# Antibody Fv mutations against a Moritella OmpR/PhoB-type domain

The binder covers a surface of loops and adjoining helices on an OmpR/PhoB-type domain-containing protein from Moritella. This patch mixes basic side chains, serines, exposed backbone and nonpolar residues.

Target: MQLGNDTLERKSLLEEFVVEIDGKIISSKTKVVLDAETGLMLTIISRPQRNIINVLYNNAGIIFSKKDIKEIGWPGRVVSNSSVVVAISEIRSVIGNNRIITISGEGYLFNSLL

Starting Fv: VH: QVQLQESGPGLVKPSETLSLTCTVSGFSLSDYSVHWVRQAPGKGLEWLGVIGSSGKTNYNTPFTSRLTISVDTSKNQFSLKLSSVTAADTAVYYCAREQDLYLDHWGQGTLVTVSS VL: EIVLTQSPDFQSVTPKEKVTITCRASQSVFDNLHWYQQKPDQSPKLLIKHASTLQSGIPSRFSGSGSGTDFTLTINSLEAEDAATYYCQQDDGEYSTFGQGTKLEIK

Predicted starting complex, target first:
């Protein structure tokens, strides 16, 4: 997938966000993932993880390459492909394996159809 | 041969601005981030901030109002400015190259003393 | 802010003994935890990156383990030259912090 540098990367870096996925609230204001019904803490995620979740969720079905994920999670820094693989694994432990789909040889997408 | 070398005045008066330069060689500035880290005499390492390959900076929270980190690619140099210094800013200042979030090469450090 | 707490602050050790140093993070840093050695009057030197990966050129007696919040640096047979201060460091892609340091001295 090709992303416009100006539009998507700028959006993921600068915007405040709140998303709800399967009763879990993830927001740019905190690293804490909250239960939408109770308001209690479920777990903690990193800033890269919450940014990656936000962009993939809001672009469901679009394939993001490892290079795309690097710019979303670690803008302006240089990270390895293994850092992407680890971050995706950690995201899956939070929002579910069926929510982030690996497209072999191409990248990752958010599955909205569950 | 990756090299980083800090330079600047060794003595700075209170309330003035501390200004340091990190001259680098052996790598492309567009491919790496550089951090500034300091160490007060007899104390531990304190992270000050980072400048990424895009020029984006992130500063340790206590320093956000006083710290500026910049890069001049034409001179292979990174710069640090710390305004309104006090004796608490006396330290050895290091620049260090980041690879994959760890600091794989460090400069030799330069001591800056803040004194009247 | 992620706080890294090392233990112990200081340890006096005998050569050839096994030494362990711990680093505890106030919240999960996953595997983004790195270890540095600093000898007196020298710059820090990277030992272990990403919790357990030995940096090139570092003796195999050094090893790292852990993930999440609890990490350990191990020196399996201490050499006299290992007398130094050891720091853990995390970077969350935006901000970095160091532990307070662990000083090892030779008995």
């Amino acid at each position: 997938m090709q992303l416009g540098n100006d539009t998507l990367e700028r959006k993921s870096l600068l915007e405040e966000f709140v998303v709800e996925i399967d009763g879990k609230i993830i927001s740019s204001k905190t690293k804490v993932v909250l239960d939408a019904e109770t308001g209690l803490m479920l777990t903690i995620i990193s800033r890269p993880q919450r940014n990656i979740i936000n962009v993939l969720y809001n672009n469901a079905g679009i394939i993001f390459s490892k290079k795309d994920i690097k710019e979303i999670g670690w803008p302006g820094r240089v990270v390895s492909n293994s850092s992407v693989v680890v971050a995706i694994s950690e995201i899956r432990s939070v929002i579910g394996n069926n929510r982030i789909i690996t497209i072999s040889g191409e990248g990752y997408l958010f599955n909205s159809l569950l | 041969q990756v090299q980083l070398q800090e330079s600047g005045p060794g003595l700075v008066k209170p309330s003035e601005t501390l200004s340091l330069t990190c001259t680098v060689s052996g790598f492309s500035l567009s491919d790496y981030s550089v951090h500034w880290v300091r160490q007060a005499p007899g104390k531990g390492l304190e992270w000050l901030g980072v400048i990424g390959s895009s020029g984006k900076t992130n500063y340790n929270t206590p320093f956000t109002s006083r710290l500026t980190i910049s890069v001049d690619t034409s001179k292979n140099q990174f710069s640090l400015k710390l305004s309104s210094v006090t004796a608490a800013d006396t330290a050895v200042y290091y620049c260090a190259r980041e690879q994959d979030l760890y600091l794989d090469h460090w400069g030799q450090g330069t001591l800056v003393t803040v004194s009247s | 802010e992620i706080v890294l707490t090392q233990s112990p602050d200081f340890q006096s050790v005998t050569p050839k003994e096994k030494v362990t140093i711990t680093c505890r993070a106030s919240q999960s840093v996953f595997d983004n935890l790195h270890w540095y050695q600093q000898k007196p009057d020298q710059s820090p030197k990277l030992l272990i990156k990403h919790a357990s990966t030995l940096q090139s050129g570092i003796p195999s007696r050094f090893s790292g383990s852990g993930s999440g919040t609890d990490f350990t640096l191990t020196i399996n047979s201490l050499e006299a030259e290992d007398a130094a201060t050891y720091y853990c460091q995390q970077d969350d892609g935006e901000y970095s912090t160091f532990g307070q340091g662990t000083k090892l001295e030779i008995k």

All structures and binding outcomes here are computational predictions, not measurements. H: and L: mark the binder's heavy and light chains, and unprefixed residues belong to the target. Numbering is sequential along each chain. Each mutant is built on the current lead, initially the starting Fv.

## 1. H:D31K and L:F30G

The H:D31K and L:F30G changes seem to hurt predicted binding. In CDR-L1, L:Phe30 rests against Gln49 and Glu90, whereas glycine makes no lasting contact. H:Lys31 in CDR-H1 only grazes Val78, as the aspartate does. Lost aromatic packing is a plausible cause, though H:Ser53 also loses its backbone hydrogen bond to Gly76.

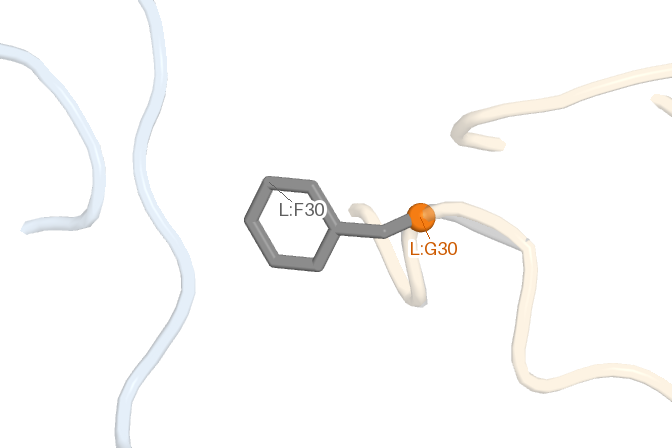
L:F30G, with the old binder overlaid on the new pose, has the old side chain gray and the new orange; target residues, blue in other close-ups, are too distant to appear. Throughout, dashed lines are the polar contacts of just the one model drawn; the text follows the consensus of the predictions, so the two can differ.

## 2. H:S33A and L:G93P

Predicted affinity for the H:S33A and L:G93P mutant goes up, making it the current lead. L:Pro93 in CDR-L3 keeps glycine's backbone hydrogen bond to Arg77 and adds packing against Pro48 and Trp74, while neighboring L:Asp92 gains a salt bridge to Arg47. The ring may both cover nonpolar surface and stiffen the loop. H:Ala33 only brushes Arg77, but could contribute.

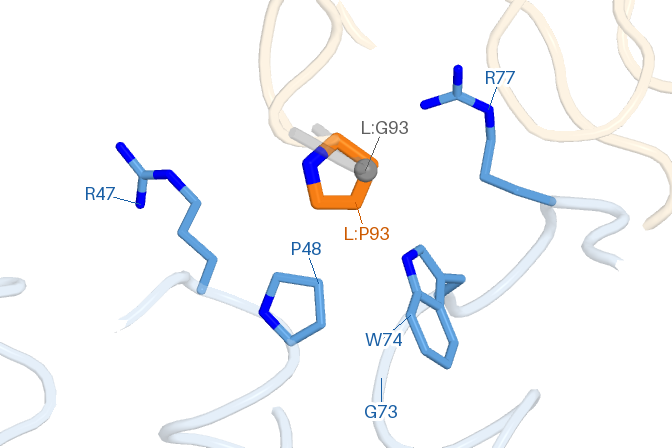
L:G93P is shown with Arg47, Pro48, Trp74 and Arg77.

## 3. H:D31P and L:D91Q

In terms of predicted binding, H:D31P with L:D91Q is a large step backward. H:Pro31 gains packing against Val78, but neutral L:Gln91 gives up the salt bridge to Arg77. The pose shifts, separating H:Val50 from Arg77, L:Asp92 from Lys31 and L:Pro93 from Trp74. The lost bridge may help hold the Fv in position.

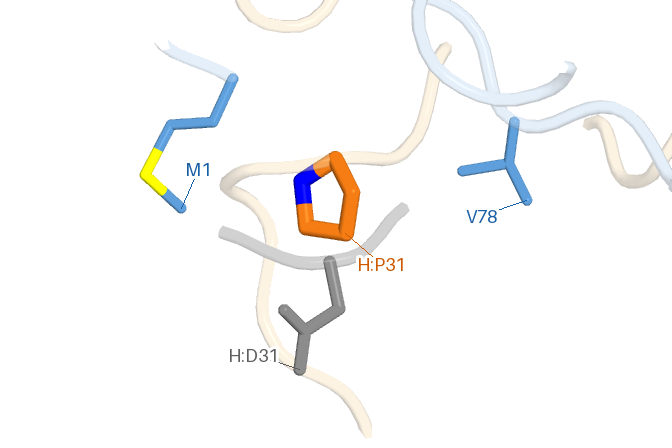
H:D31P is shown with Met1 and Val78.

## 4. H:S53T and H:S54N

Carrying H:S53T and H:S54N, the modelled complex appears more stable, and this mutant becomes the current lead. In CDR-H2, H:Thr53 retains the backbone pairing with Gly76 and adds a hydrogen bond to that residue's backbone. H:Asn54 settles against Gly76, which serine scarcely reaches. Glycine leaves its backbone accessible, which probably suits these compact polar groups.

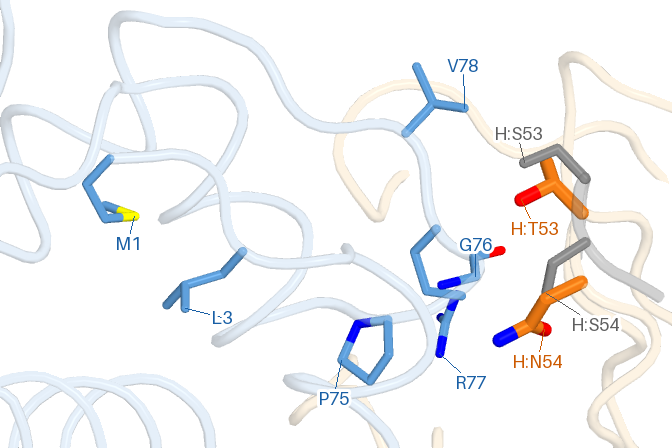
H:S53T and H:S54N are shown with Pro75, Gly76, Arg77 and Val78.

## 5. H:L101I and L:F30V

H:L101I with L:F30V is predicted to weaken binding. In CDR-H3, H:Ile101 preserves leucine's contacts with Trp74 and Val79. L:Phe30 lies across Ile45, Ser46 and Gln49 in the current lead, but L:Val30 meets only Glu90. Valine seems too small to replace the broad ring.

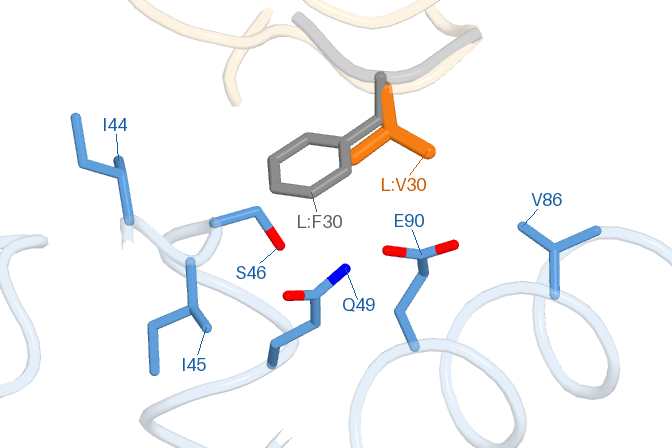
L:F30V is shown with Ile45, Ser46, Gln49 and Glu90.

## 6. H:N54E and L:D91N

The H:N54E and L:D91N changes seem to harm modelled binding. H:Glu54 loses asparagine's contact with Gly76, and L:Asn91 only skims Arg77, with no salt bridge. Asparagine is about the size of aspartate, suggesting that charge matters at L:91, although either mutation could account for the decline.

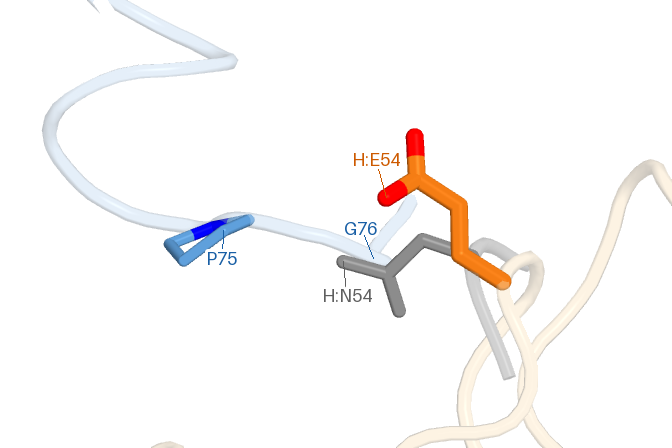
H:N54E is shown with Pro75 and Gly76.

## 7. H:G52R and H:T53R

Predicted affinity for the H:G52R and H:T53R mutant falls sharply. H:Arg53 forms a salt bridge with Glu71 but lacks threonine's extra hydrogen bond to Gly76. H:Arg52, replacing a glycine that hardly meets the target, bonds to the Pro75 backbone and presses against Gly76 and Arg77. Repulsion from Arg77 may outweigh the added contacts.

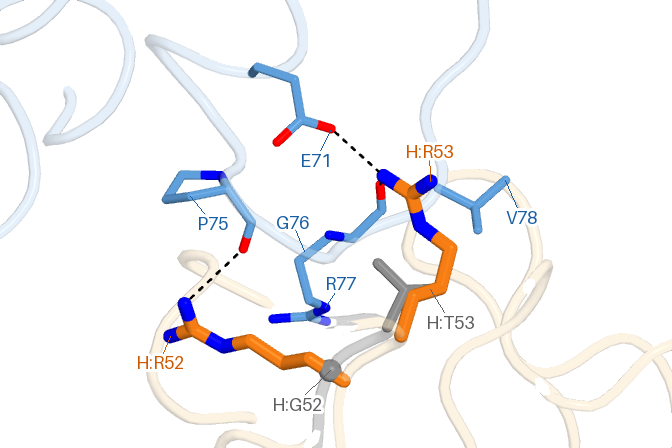
H:G52R and H:T53R are shown with Glu71, Pro75, Gly76 and Arg77.

## 8. H:V50E and L:D31K

For predicted binding, H:V50E with L:D31K is an improvement, and both mutations join the current lead. Where H:Val50 simply rests against Arg77, H:Glu50 forms a salt bridge, joining H:Glu98 and L:Asp91 around the positive guanidinium group. This likely outweighs the contact H:Leu101 loses with Val79. Neither residue at L:31 engages the target steadily, so that mutation's share is unknown.

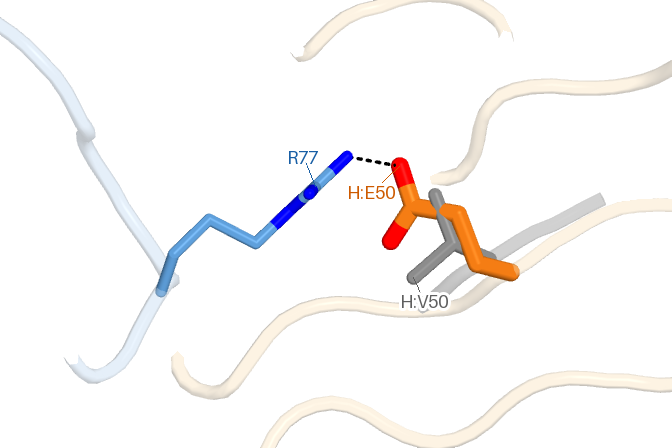
H:V50E is shown with Arg77.

## 9. H:N58Q and L:P93E

With H:N58Q and L:P93E, the modelled complex appears less stable than the current lead. H:58 has no persistent contact before or after. L:Glu93 keeps proline's contacts except with Arg47, while H:Leu101 leaves Trp74 and L:Phe30 leaves Gln49 and Glu90. A more flexible CDR-L3 might underlie this rearrangement.

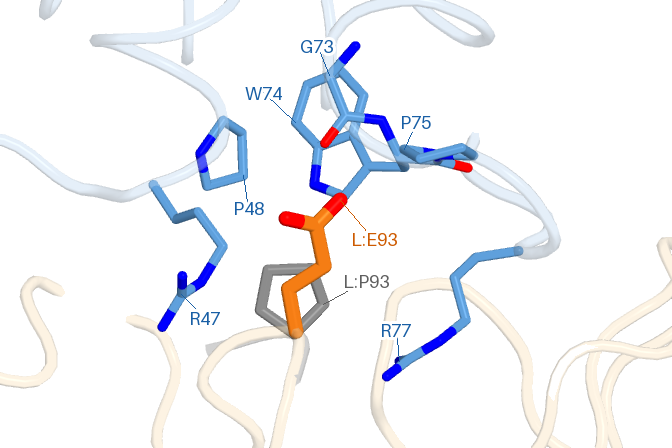
L:P93E is shown with Arg47, Pro48, Trp74 and Arg77.

## 10. H:D100Y and L:F30T

H:D100Y with L:F30T is expected to weaken binding greatly. In the current lead, H:Asp100 pairs with the Val78 backbone and hydrogen-bonds to Ser80 and Ser83, while L:Phe30 covers Ile45, Ser46, Gln49 and Glu90. The mutant cannot be placed reliably, so its contacts are unknown. Tyrosine may fit the small polar site poorly, and threonine offers less packing surface than phenylalanine.

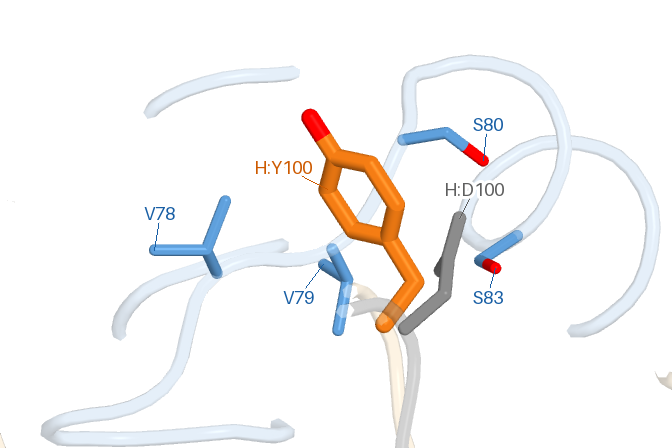
H:D100Y, overlaid on the earlier design's pose, is shown with Val78, Val79, Ser80 and Ser83.

## 11. L:P93G and L:E94D

The L:P93G and L:E94D changes seem to hurt predicted binding badly. L:Gly93 keeps the backbone bond to Arg77 but loses the packing against Arg47, Pro48 and Trp74. The shorter L:Asp94 still bridges to Arg47, though L:Asp92 no longer does. Removing the ring is the likelier cause, consistent with mutant 2.

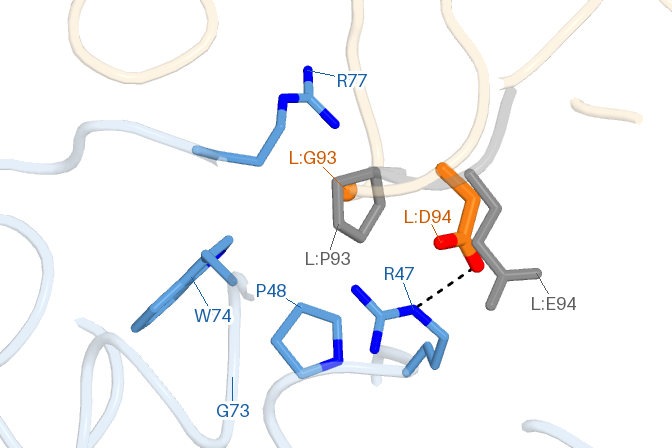
L:P93G and L:E94D are shown with Arg47, Pro48, Trp74 and Arg77.

## 12. H:Y32V and H:L101I

Predicted affinity for the H:Y32V and H:L101I mutant stays about the same, and the current lead is kept. H:Val32 loses most of tyrosine's contact with Val78, while H:Ile101 reaches Arg77 and Val79 as well as Trp74. The effects may cancel, or both may be small.

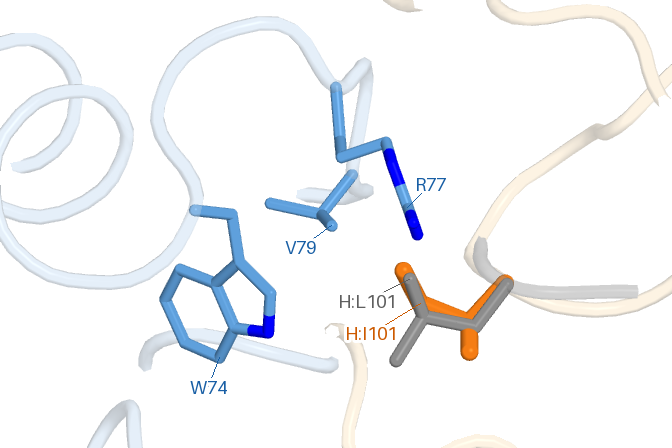
H:L101I is shown with Trp74, Arg77 and Val79.

## 13. H:D100N and L:F30I

In computed binding, H:D100N with L:F30I is a major setback. H:Asn100 retains the bonds to the target backbone but loses those to the Ser80 and Ser83 side chains, plausibly because an amide accepts hydrogen bonds less strongly than a carboxylate. L:Ile30 touches only Glu90, giving up Ile45, Ser46 and Gln49. Both losses may count.

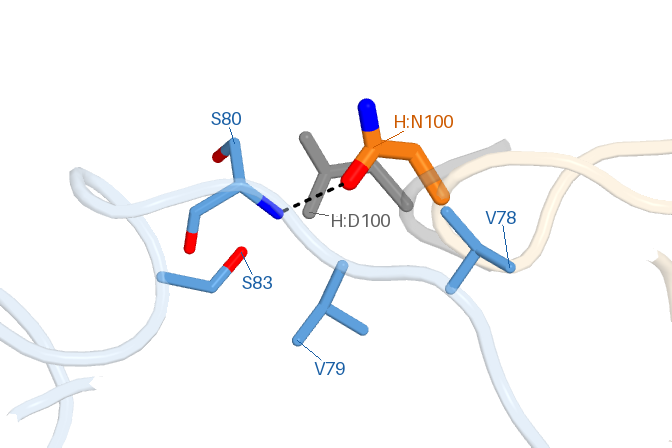
H:D100N is shown with Val78, Val79, Ser80 and Ser83.

## 14. H:N54S and H:N58Y

Carrying H:N54S and H:N58Y, the predicted complex appears less stable than the current lead. Restoring serine at H:54 loosens the contact with Gly76, and H:Tyr58 adds only a glancing approach to Arg77. Serine is probably too short to pack as asparagine does.

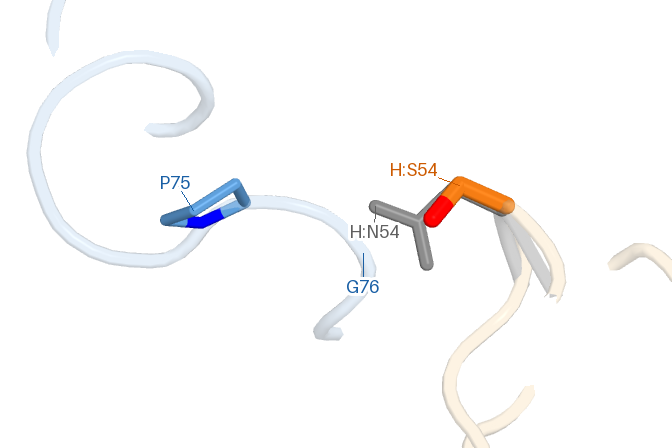
H:N54S is shown with Pro75 and Gly76.

## 15. H:T53V and H:D100L

H:T53V with H:D100L severely weakens predicted binding. No trustworthy pose emerges, so any explanation rests on the old contacts. Valine lacks the hydroxyl that H:Thr53 offers Gly76, and leucine lacks the carboxylate that H:Asp100 offers Ser80 and Ser83. Similar shape apparently cannot replace hydrogen bonding at one or both sites.

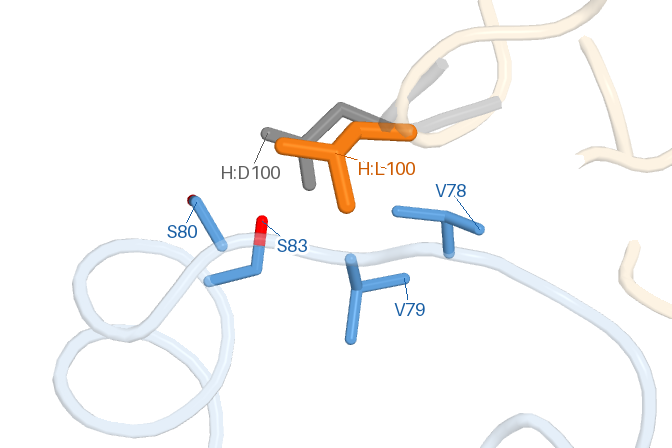
H:D100L, overlaid on the earlier design's pose, is shown with Val78, Val79, Ser80 and Ser83.

## 16. H:Y32F and L:D92E

The H:Y32F and L:D92E changes seem to reduce predicted affinity. H:Phe32 makes only marginal contact with Val78, where tyrosine packs. L:Glu92 keeps the salt bridge to Lys31 but loses the one to Arg47, and L:Pro93 also parts from Arg47. The longer acid may be poorly placed to serve both basic residues.

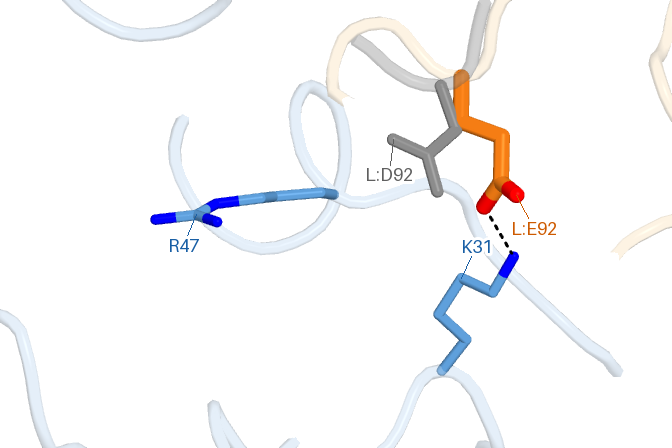
L:D92E is shown with Lys31 and Arg47.

## The final design

Mutant 8 is the best design overall, with a confidently modelled interface and far better predicted binding than the starting Fv. It carries H:S33A, H:V50E, H:S53T, H:S54N, L:D31K and L:G93P.

Final Fv: VH: QVQLQESGPGLVKPSETLSLTCTVSGFSLSDYAVHWVRQAPGKGLEWLGEIGTNGKTNYNTPFTSRLTISVDTSKNQFSLKLSSVTAADTAVYYCAREQDLYLDHWGQGTLVTVSS VL: EIVLTQSPDFQSVTPKEKVTITCRASQSVFKNLHWYQQKPDQSPKLLIKHASTLQSGIPSRFSGSGSGTDFTLTINSLEAEDAATYYCQQDDPEYSTFGQGTKLEIK

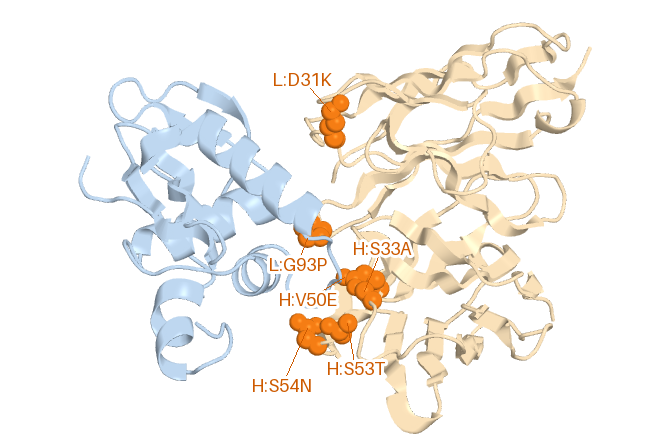
The final complex has the target in pale blue, the binder in pale orange and side chains that differ from the start as orange spheres.

## What this target wants

Because the mutations come in pairs, preferences at single positions are inferences. The predictions favor acids around the target's basic residues: H:Glu50, H:Glu98 and L:Asp91 at Arg77, L:Asp92 between Lys31 and Arg47, and L:Glu94 at Arg47. They also favor compact polar side chains along the stretch from Gly76 to Ser83, with H:Thr53 and H:Asn54 at the glycine and H:Asp100 at the serines.

For packing, they favor a rigid proline at L:93 against Pro48 and Trp74, and phenylalanine at L:30 over smaller side chains. H:101 appears to accept leucine or isoleucine. The changes to avoid are placing positive charge beside Arg77, neutralizing L:Asp91, replacing H:Asp100, and removing the rings at L:30 or L:93.